Nanobody variants against a HigA family antidote protein

The target is a HigA family addiction module antidote protein from Pseudomonadota: MGIRTEDLKTMDFSDIATGDRLSAVTPGDVLQDYLDGAGITAPRLAQAAGIPQARVSDILKGRRAMTADTALRLGRFFSTTPQFWMNLQSAYDLEIAENALGAELEGIRACGV

The starting nanobody, numbered sequentially along the chain: QVQLVESGGGLVQAGASLRLSCAASGSTSFSSNSILGWYRQAPGKQRELVAAIESGGDGANYADSVKGRFTISRDRAKNMVYLQMNSLKPEDTAVYYCNFLYIDGYRARRSWGQGTQVTVSS

The two are predicted to dock like this:
Amino acid sequence: MGIRTEDLKTMDFSDIATGDRLSAVTPGDVLQDYLDGAGITAPRLAQAAGIPQARVSDILKGRRAMTADTALRLGRFFSTTPQFWMNLQSAYDLEIAENALGAELEGIRACGV
Amino acid sequence: QVQLVESGGGLVQAGASLRLSCAASGSTSFSSNSILGWYRQAPGKQRELVAAIESGGDGANYADSVKGRFTISRDRAKNMVYLQMNSLKPEDTAVYYCNFLYIDGYRARRSWGQGTQVTVSS
Repeated sequence: MGIRTEDLKTMDFSDIATGDRLSAVTPGDVLQDYLDGAGITAPRLAQAAGIPQARVSDILKGRRAMTADTALRLGRFFSTTPQFWMNLQSAYDLEIAENALGAELEGIRACGV
Repeated sequence: QVQLVESGGGLVQAGASLRLSCAASGSTSFSSNSILGWYRQAPGKQRELVAAIESGGDGANYADSVKGRFTISRDRAKNMVYLQMNSLKPEDTAVYYCNFLYIDGYRARRSWGQGTQVTVSS
């Protein structure tokens, strides 16, 4: 894989070695970092923030999008803005969609100034 | 794209203090869309988030193991991030990495520093 990783002494190696092949950052990856730092489990977060446990699990695995409701709850719990979480989701969605659409987007003419 | 350089690590005795610094450079100043953070990795362990602060706000989040001992701060004018580490313990021994998680256009990106070693002897 490209970034990320992983060997103990080469943490930033992958983004240098492959240039433009950085992995997309998901809200779930970032949320996992916050859980690991706090030393709490996904079920504990679900209970503390009032988020269904299956929803937390699905977000962590990248199977479910971050919603505004969840972003507000995470912002309170982790002392971030809710916009931080929503912006991560928006960026992820746009990156995935742009990669899937590719050259099709270039065929769309701008409507003028 | 942001480049990060850490400094301030070293060998100290338990109970001592250290202050880590991270200088950020590049085309983008810190914005409200970014998280500035310190991670650490001890030998044989996974990297863990130690402290994080949103560049546009004053809220900080800390790993449970460092609460009350470590303080993250930033100086937006100088593009610096700091980690004040007080009451150091041998368990704090690790390579410490500065991390900047930001939105570049519509893509989320991470920048990592090269790391600075902190060793706390008993």

All structures and outcomes here are computed predictions, with no experimental check behind them.

1. I103L with R109Y scores far below the starting design, which remains the incumbent, the best design so far. Both CDR3 residues sit at the fringe of the interface, I103 grazing the target's N87, L88 and A91, and R109 grazing its E95. The variant cannot be placed reliably on the target, and such faint original contacts do not explain so large a drop.

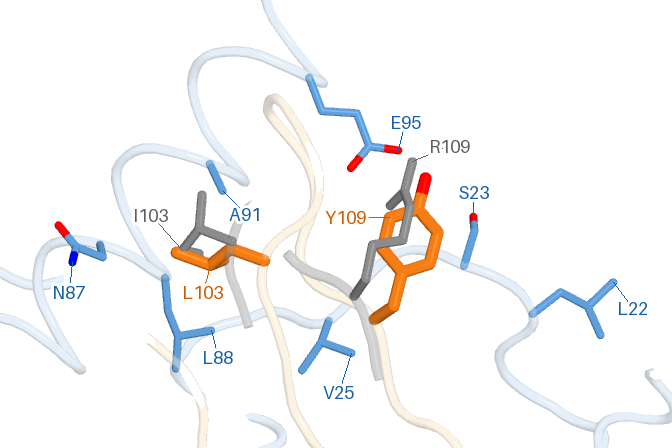
I103L and R109Y near target N87, L88, A91 and E95, with old side chains in gray, new ones in orange and target residues in blue. These views use one predicted model apiece and draw its polar contacts as dashes; the text counts only contacts that most of the models share.

2. G59V, Y106F and R107L together score below the incumbent and leave the pose uncertain. In CDR2, G59 only brushes target S79. In CDR3, Y106 lies against target L94, E95 and E98 and hydrogen-bonds to E98, while R107 forms salt bridges with both glutamates and a hydrogen bond to N99. Phenylalanine lacks the hydroxyl and leucine the charge, so this acidic patch may be left short of partners.

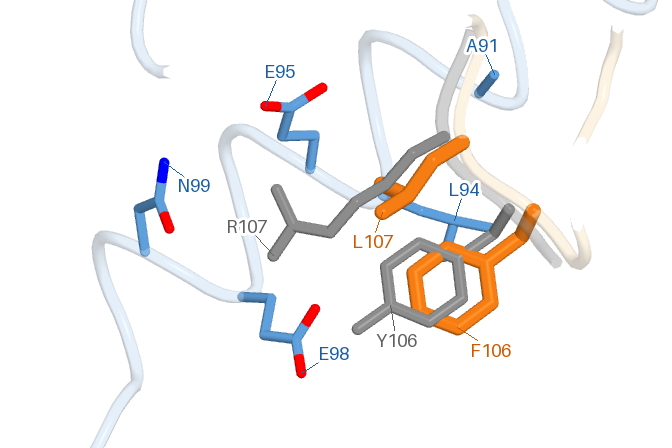
Y106F and R107L beside target L94, E95, E98 and N99.

3. The variant carrying G59Y, N61V and A108M also scores below the incumbent. N61, in CDR2, rests on target Y34 and hydrogen-bonds to the backbone of F78, a bond that a valine side chain cannot make. The other two edits add bulk beside target S79 and V25. With no dependable pose, the lost bond and crowding both remain possibilities.

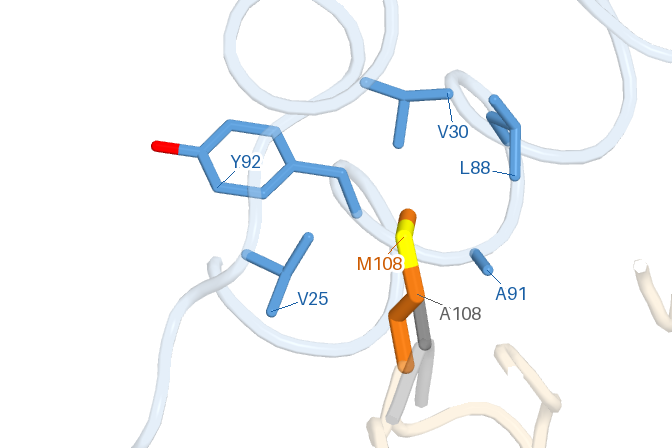
A108M among target V25, V30, L88, A91 and Y92.

4. L101F with R107K scores below the incumbent, and the nanobody shifts. L101, in CDR3, sits in a hydrophobic patch formed by target V30, F84 and L88; the larger phenylalanine keeps V30 and reaches V25 but loses the other two. K107 still lies against target E95 and pairs with E98, but gives up the E95 salt bridge and the N99 hydrogen bond. Lysine probably spans several partners less easily than arginine, though either edit could be responsible.

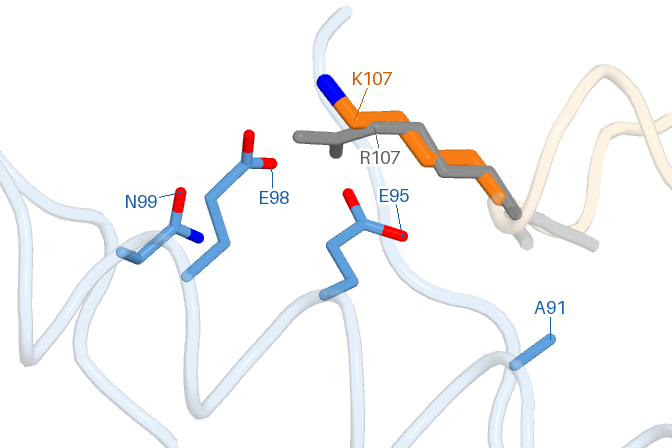
R107K with target A91, E95, E98 and N99.

5. Y106K and R109A give a variant that scores far below the incumbent and has no well-defined pose. Lysine might seem suited to target E95 and E98, but it replaces a ring that also covers the hydrophobic L94, and alanine removes a positive charge near E95. The two effects cannot be separated.

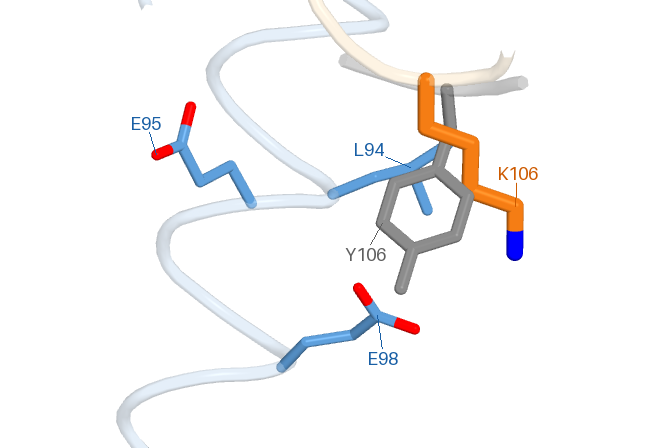
Y106K facing target L94, E95 and E98.

6. E54T with I103Q scores far below the incumbent. E54, in CDR2, lies against target T81 and hydrogen-bonds to both its side chain and its backbone. Threonine is shorter and branched and may not reach, while glutamine puts a polar group near target L88 and A91. No reliable pose emerges to test either idea.

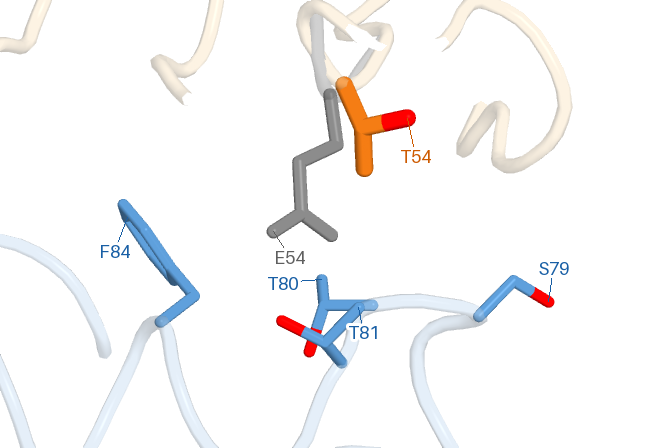
E54T near target S79, T80, T81 and F84, with the variant superposed on the incumbent's pose.

7. Combining E54L, G59H and Y106D again scores far below the incumbent, with the placement unresolved. L54 offers target T81 a forked, nonpolar end, and H59 adds a ring beside S79. D106 brings a negative charge toward target E95 and E98 and offers L94 little surface, so repulsion is a plausible contributor.

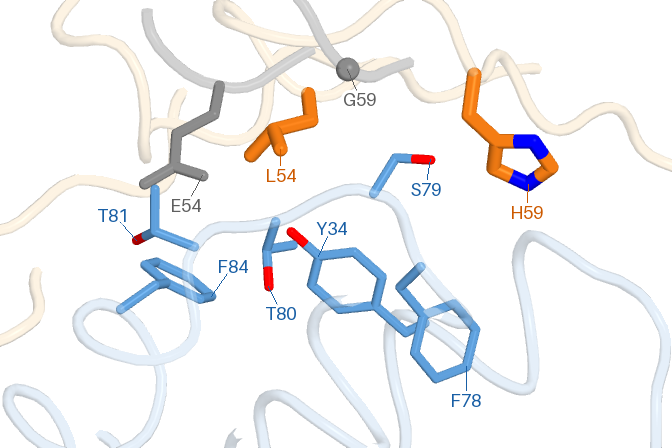
E54L and G59H around target Y34, F78, S79, T80, T81 and F84.

8. A52H, R107L and R110W score below the incumbent as a set. A52, in CDR2, is only just in contact with target Y34, and histidine needs more room. The two CDR3 edits remove R107's salt bridges to target E95 and E98 and R110's to target D33. The pose is uncertain, but losing charge pairing at two acidic sites is a reasonable suspect.

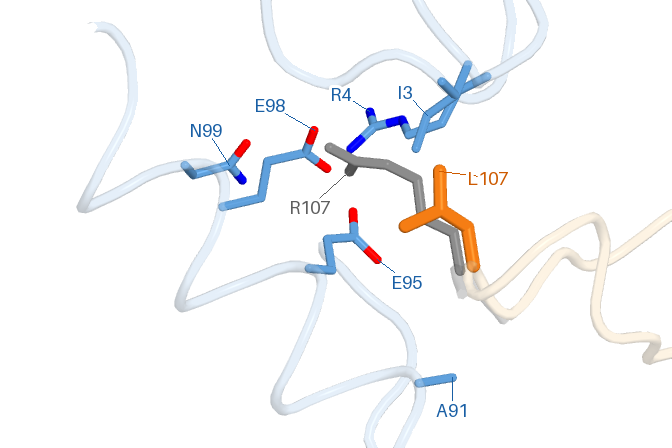
R107L near target A91, E95, E98 and N99.

9. D58S alone scores level with the incumbent and is not kept. Neither aspartate nor serine at this CDR2 position makes a lasting contact with the target, which probably explains why the charge can go unnoticed.

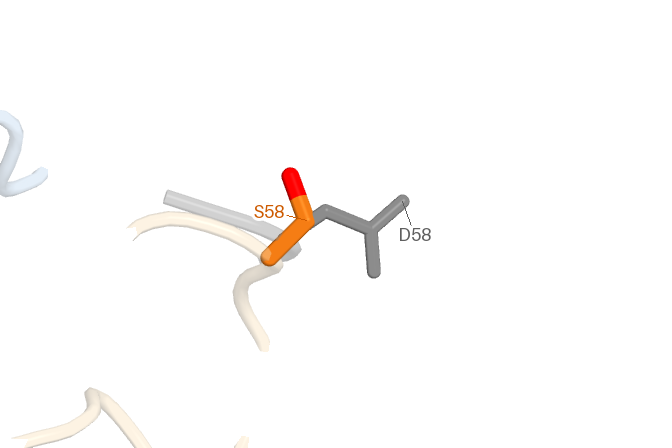
D58S, with no target residue close enough to draw.

10. The pair E54H and G59L scores far below the incumbent, and no pose is convincing. Histidine puts a rigid ring where the flexible glutamate meets target T81, and leucine adds a side chain beside S79. Both face the same target loop, so this variant alone cannot say which is the trouble.

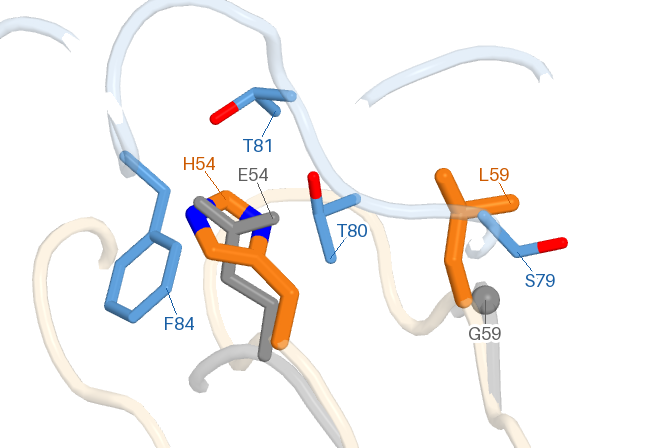
E54H and G59L by target S79, T80, T81 and F84, with the variant superposed on the incumbent's pose.

11. A108G scores about even with the incumbent, which stays. The alanine methyl in CDR3 rests on target V25. Without it the nanobody shifts, and glycine makes only glancing contact with target V25, A91 and E95. That small packing contact appears dispensable.

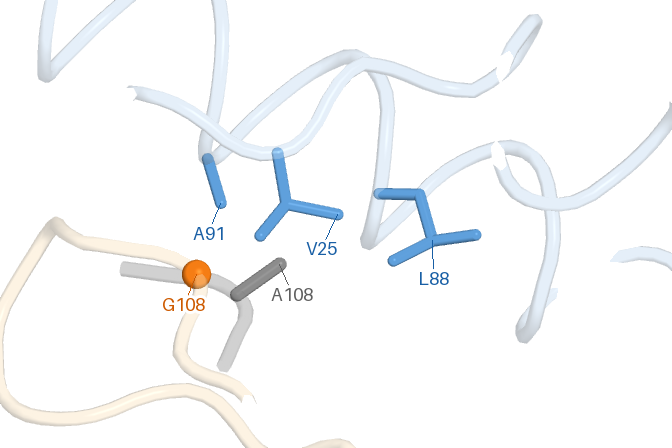
A108G next to target V25, L88 and A91.

12. S31D with E54N scores far below the incumbent and yields no trustworthy pose. S31, in CDR1, has no persistent target contact, which makes position 54 the likelier cause. Asparagine can hydrogen-bond but is shorter than glutamate, suggesting that polarity alone is not enough at target T81.

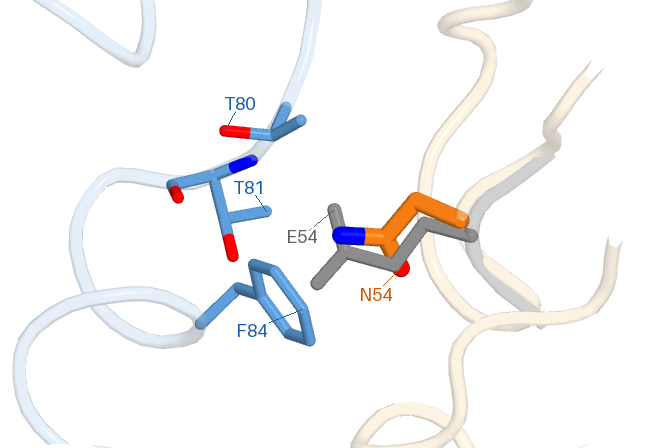
E54N near target T80, T81 and F84, with the variant superposed on the incumbent's pose.

13. N33D, I35Q and L101I together score above the incumbent and replace it. In CDR1, the binder's D33 keeps asparagine's hydrogen bond to target N87, while Q35 retains isoleucine's packing on target F84 and adds a hydrogen bond to Y34. I101 holds only target V30, letting go of F84 and L88. Elsewhere, E54 gains contact with target F84 and R107 loses its bond to N99. Glutamine seems well suited to a site offering both an aromatic face and a hydroxyl, but no edit is tested alone.

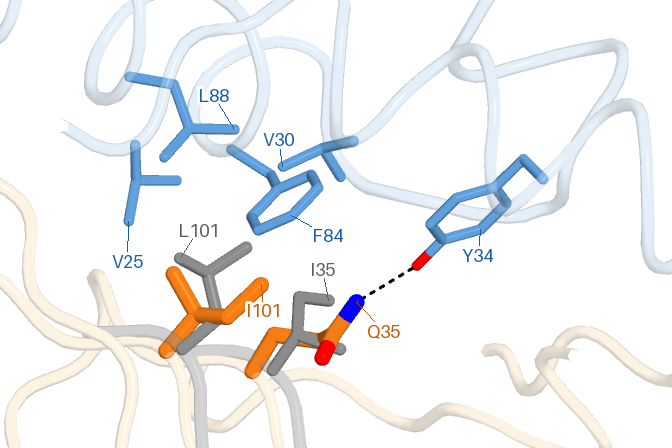
L101I and I35Q among target V25, V30, Y34, F84 and L88.

14. Made on the new incumbent, E54Y with R109G scores far below it. E54 now lies against target T81 and F84, still hydrogen-bonded to T81, and a tyrosine ring may be too bulky there. R109 forms a salt bridge with target E95 in this incumbent; glycine removes it and may loosen CDR3. The variant has no settled pose.

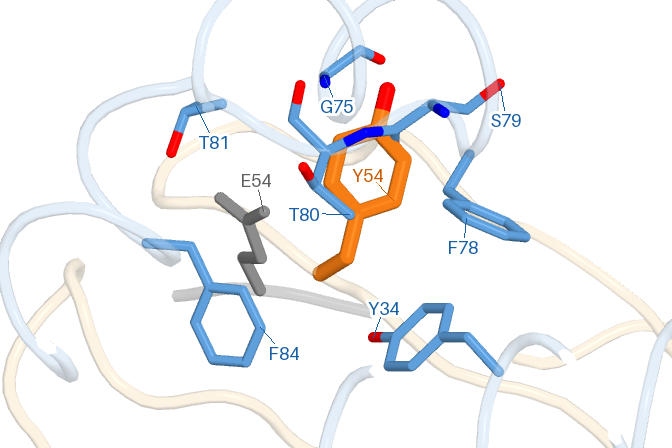
E54Y near target Y34, F78, T80, T81 and F84, with the variant superposed on the incumbent's pose.

15. E54S, I103M and R110Y score below the incumbent, in a shifted pose. The short S54 loses the hydrogen bonds to target T81 and the packing on F84, merely skimming T80 and T81. M103 sits more fully on target N87 and A91 than isoleucine does, and Y110 exchanges the salt bridge to target D33 for packing on R21 and V25. The added packing apparently fails to make up for the losses.

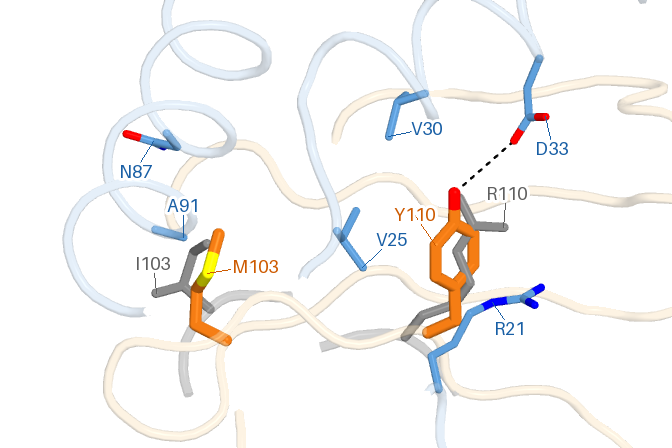
R110Y and I103M with target R21, V25, D33, N87 and A91, the old binder superposed on the new pose.

16. Q35E with I103F scores on a par with the incumbent and is not carried forward. E35 keeps the hydrogen bond to target Y34 and the contact with F84, and also packs against Y34. F103 covers target N87, L88 and A91, where isoleucine only grazes N87 and A91. The pose moves, and the binder's D58 gains a backbone hydrogen bond with target S79. The contacts do not explain why these additions bring no gain.

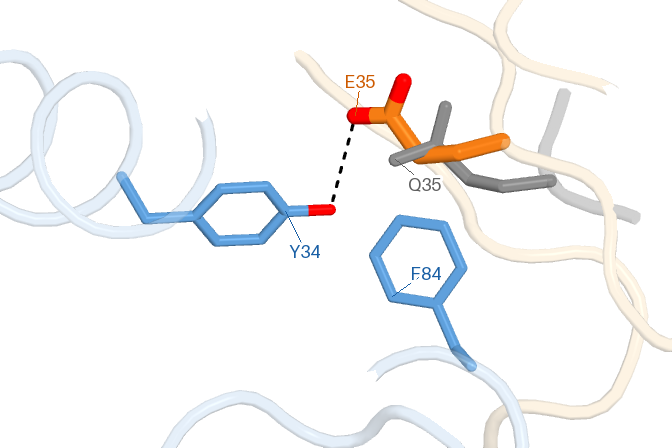
Q35E beside target Y34 and F84.

17. With I103V, Y106K and R110T, the variant scores far below the incumbent and cannot be placed with confidence. Valine trims a marginal contact with target N87 and A91, lysine replaces the ring that lies on L94 and bonds to E98, and threonine cannot form a salt bridge with target D33. As in variant 5, K106 accompanies the loss of an arginine, so its own effect is unclear.

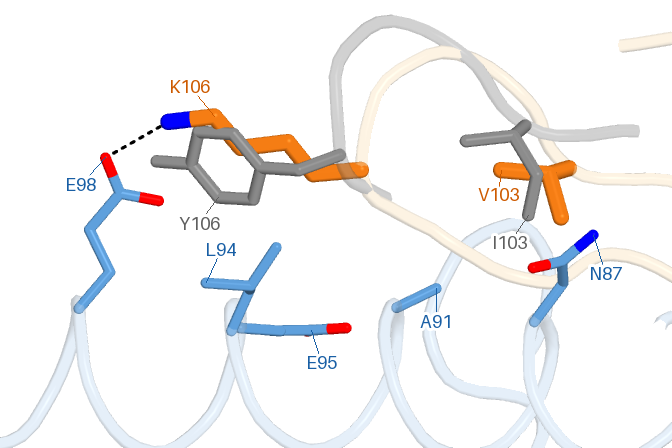
Y106K and I103V near target N87, A91, L94, E95 and E98.

18. G59L by itself scores above the incumbent and takes its place. Where glycine only brushes target S79, leucine lies along S79, T80 and T81, and the pose adjusts. It probably fills vacant space against this loop, whose threonine methyls offer some nonpolar surface. The same edit appears in variant 10, which now points to E54H as the problem there, although the background also differs.

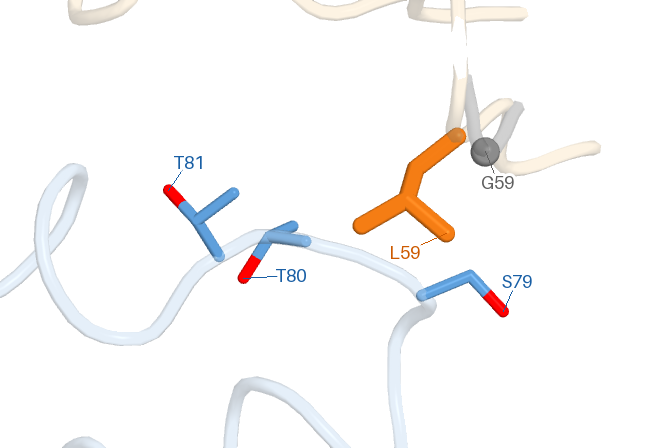
G59L against target S79, T80 and T81, the old binder superposed on the new pose.

19. E54M with Y106M scores above the incumbent, and both edits are kept. M54 gives up glutamate's hydrogen bonds to target T81 but keeps the packing on T80 and T81 and adds F84. M106 stays on target L94 and loses contact with E98. As the pose shifts, the binder's D33 hydrogen-bonds to target T81 and meets Q83, and I101 reaches target F84. Methionine may suit position 54 because it is long and unbranched through its stem, like glutamate, while the binder's D33 takes over the polar role. The gain belongs to the pair.

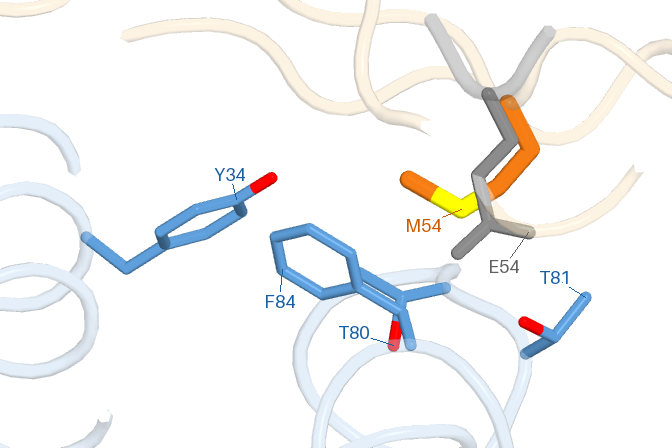
E54M with target Y34, T80, T81 and F84.

The best design is variant 19, carrying N33D, I35Q, E54M, G59L, L101I and Y106M. It scores far above the start, and its interface is predicted with confidence: QVQLVESGGGLVQAGASLRLSCAASGSTSFSSDSQLGWYRQAPGKQRELVAAIMSGGDLANYADSVKGRFTISRDRAKNMVYLQMNSLKPEDTAVYYCNFIYIDGMRARRSWGQGTQVTVSS

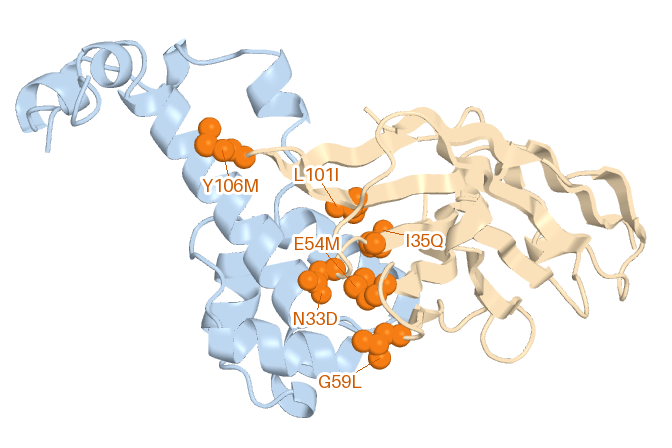
The final complex, with the target in pale blue, the binder in pale orange and the side chains that differ from the start as orange spheres.

The predictions favor a binder that covers the target's S79–T81 loop and neighboring F84 with flexible, largely nonpolar side chains. Leucine at 59 is the only improvement isolated by a single edit. Position 54 appears to need reach without bulk: methionine and glutamate serve, whereas every variant with a shorter, branched or aromatic residue there scores lower, always alongside other edits. I101 covers target V30 and F84, and M106 covers L94 without needing a hydrogen bond to E98.

Around this packing, the predictions favor well-placed polar partners. The binder's D33 bonds to target T81, Q35 to Y34, and N61 to the backbone of F78. The framework contributes too, with Y39 and L49 at target D33 and Y34, and A63 and D64 at G37. The acidic sites appear to want arginine, R107 at target E95 and E98 and R110 at target D33.

Replacing those arginines or R109, or putting a charge at 106, is best avoided, although the evidence comes entirely from combined edits. Serine at 58 and glycine at 108 make little predicted difference, and extra packing at 103 comes with no overall gain in the variants that show it.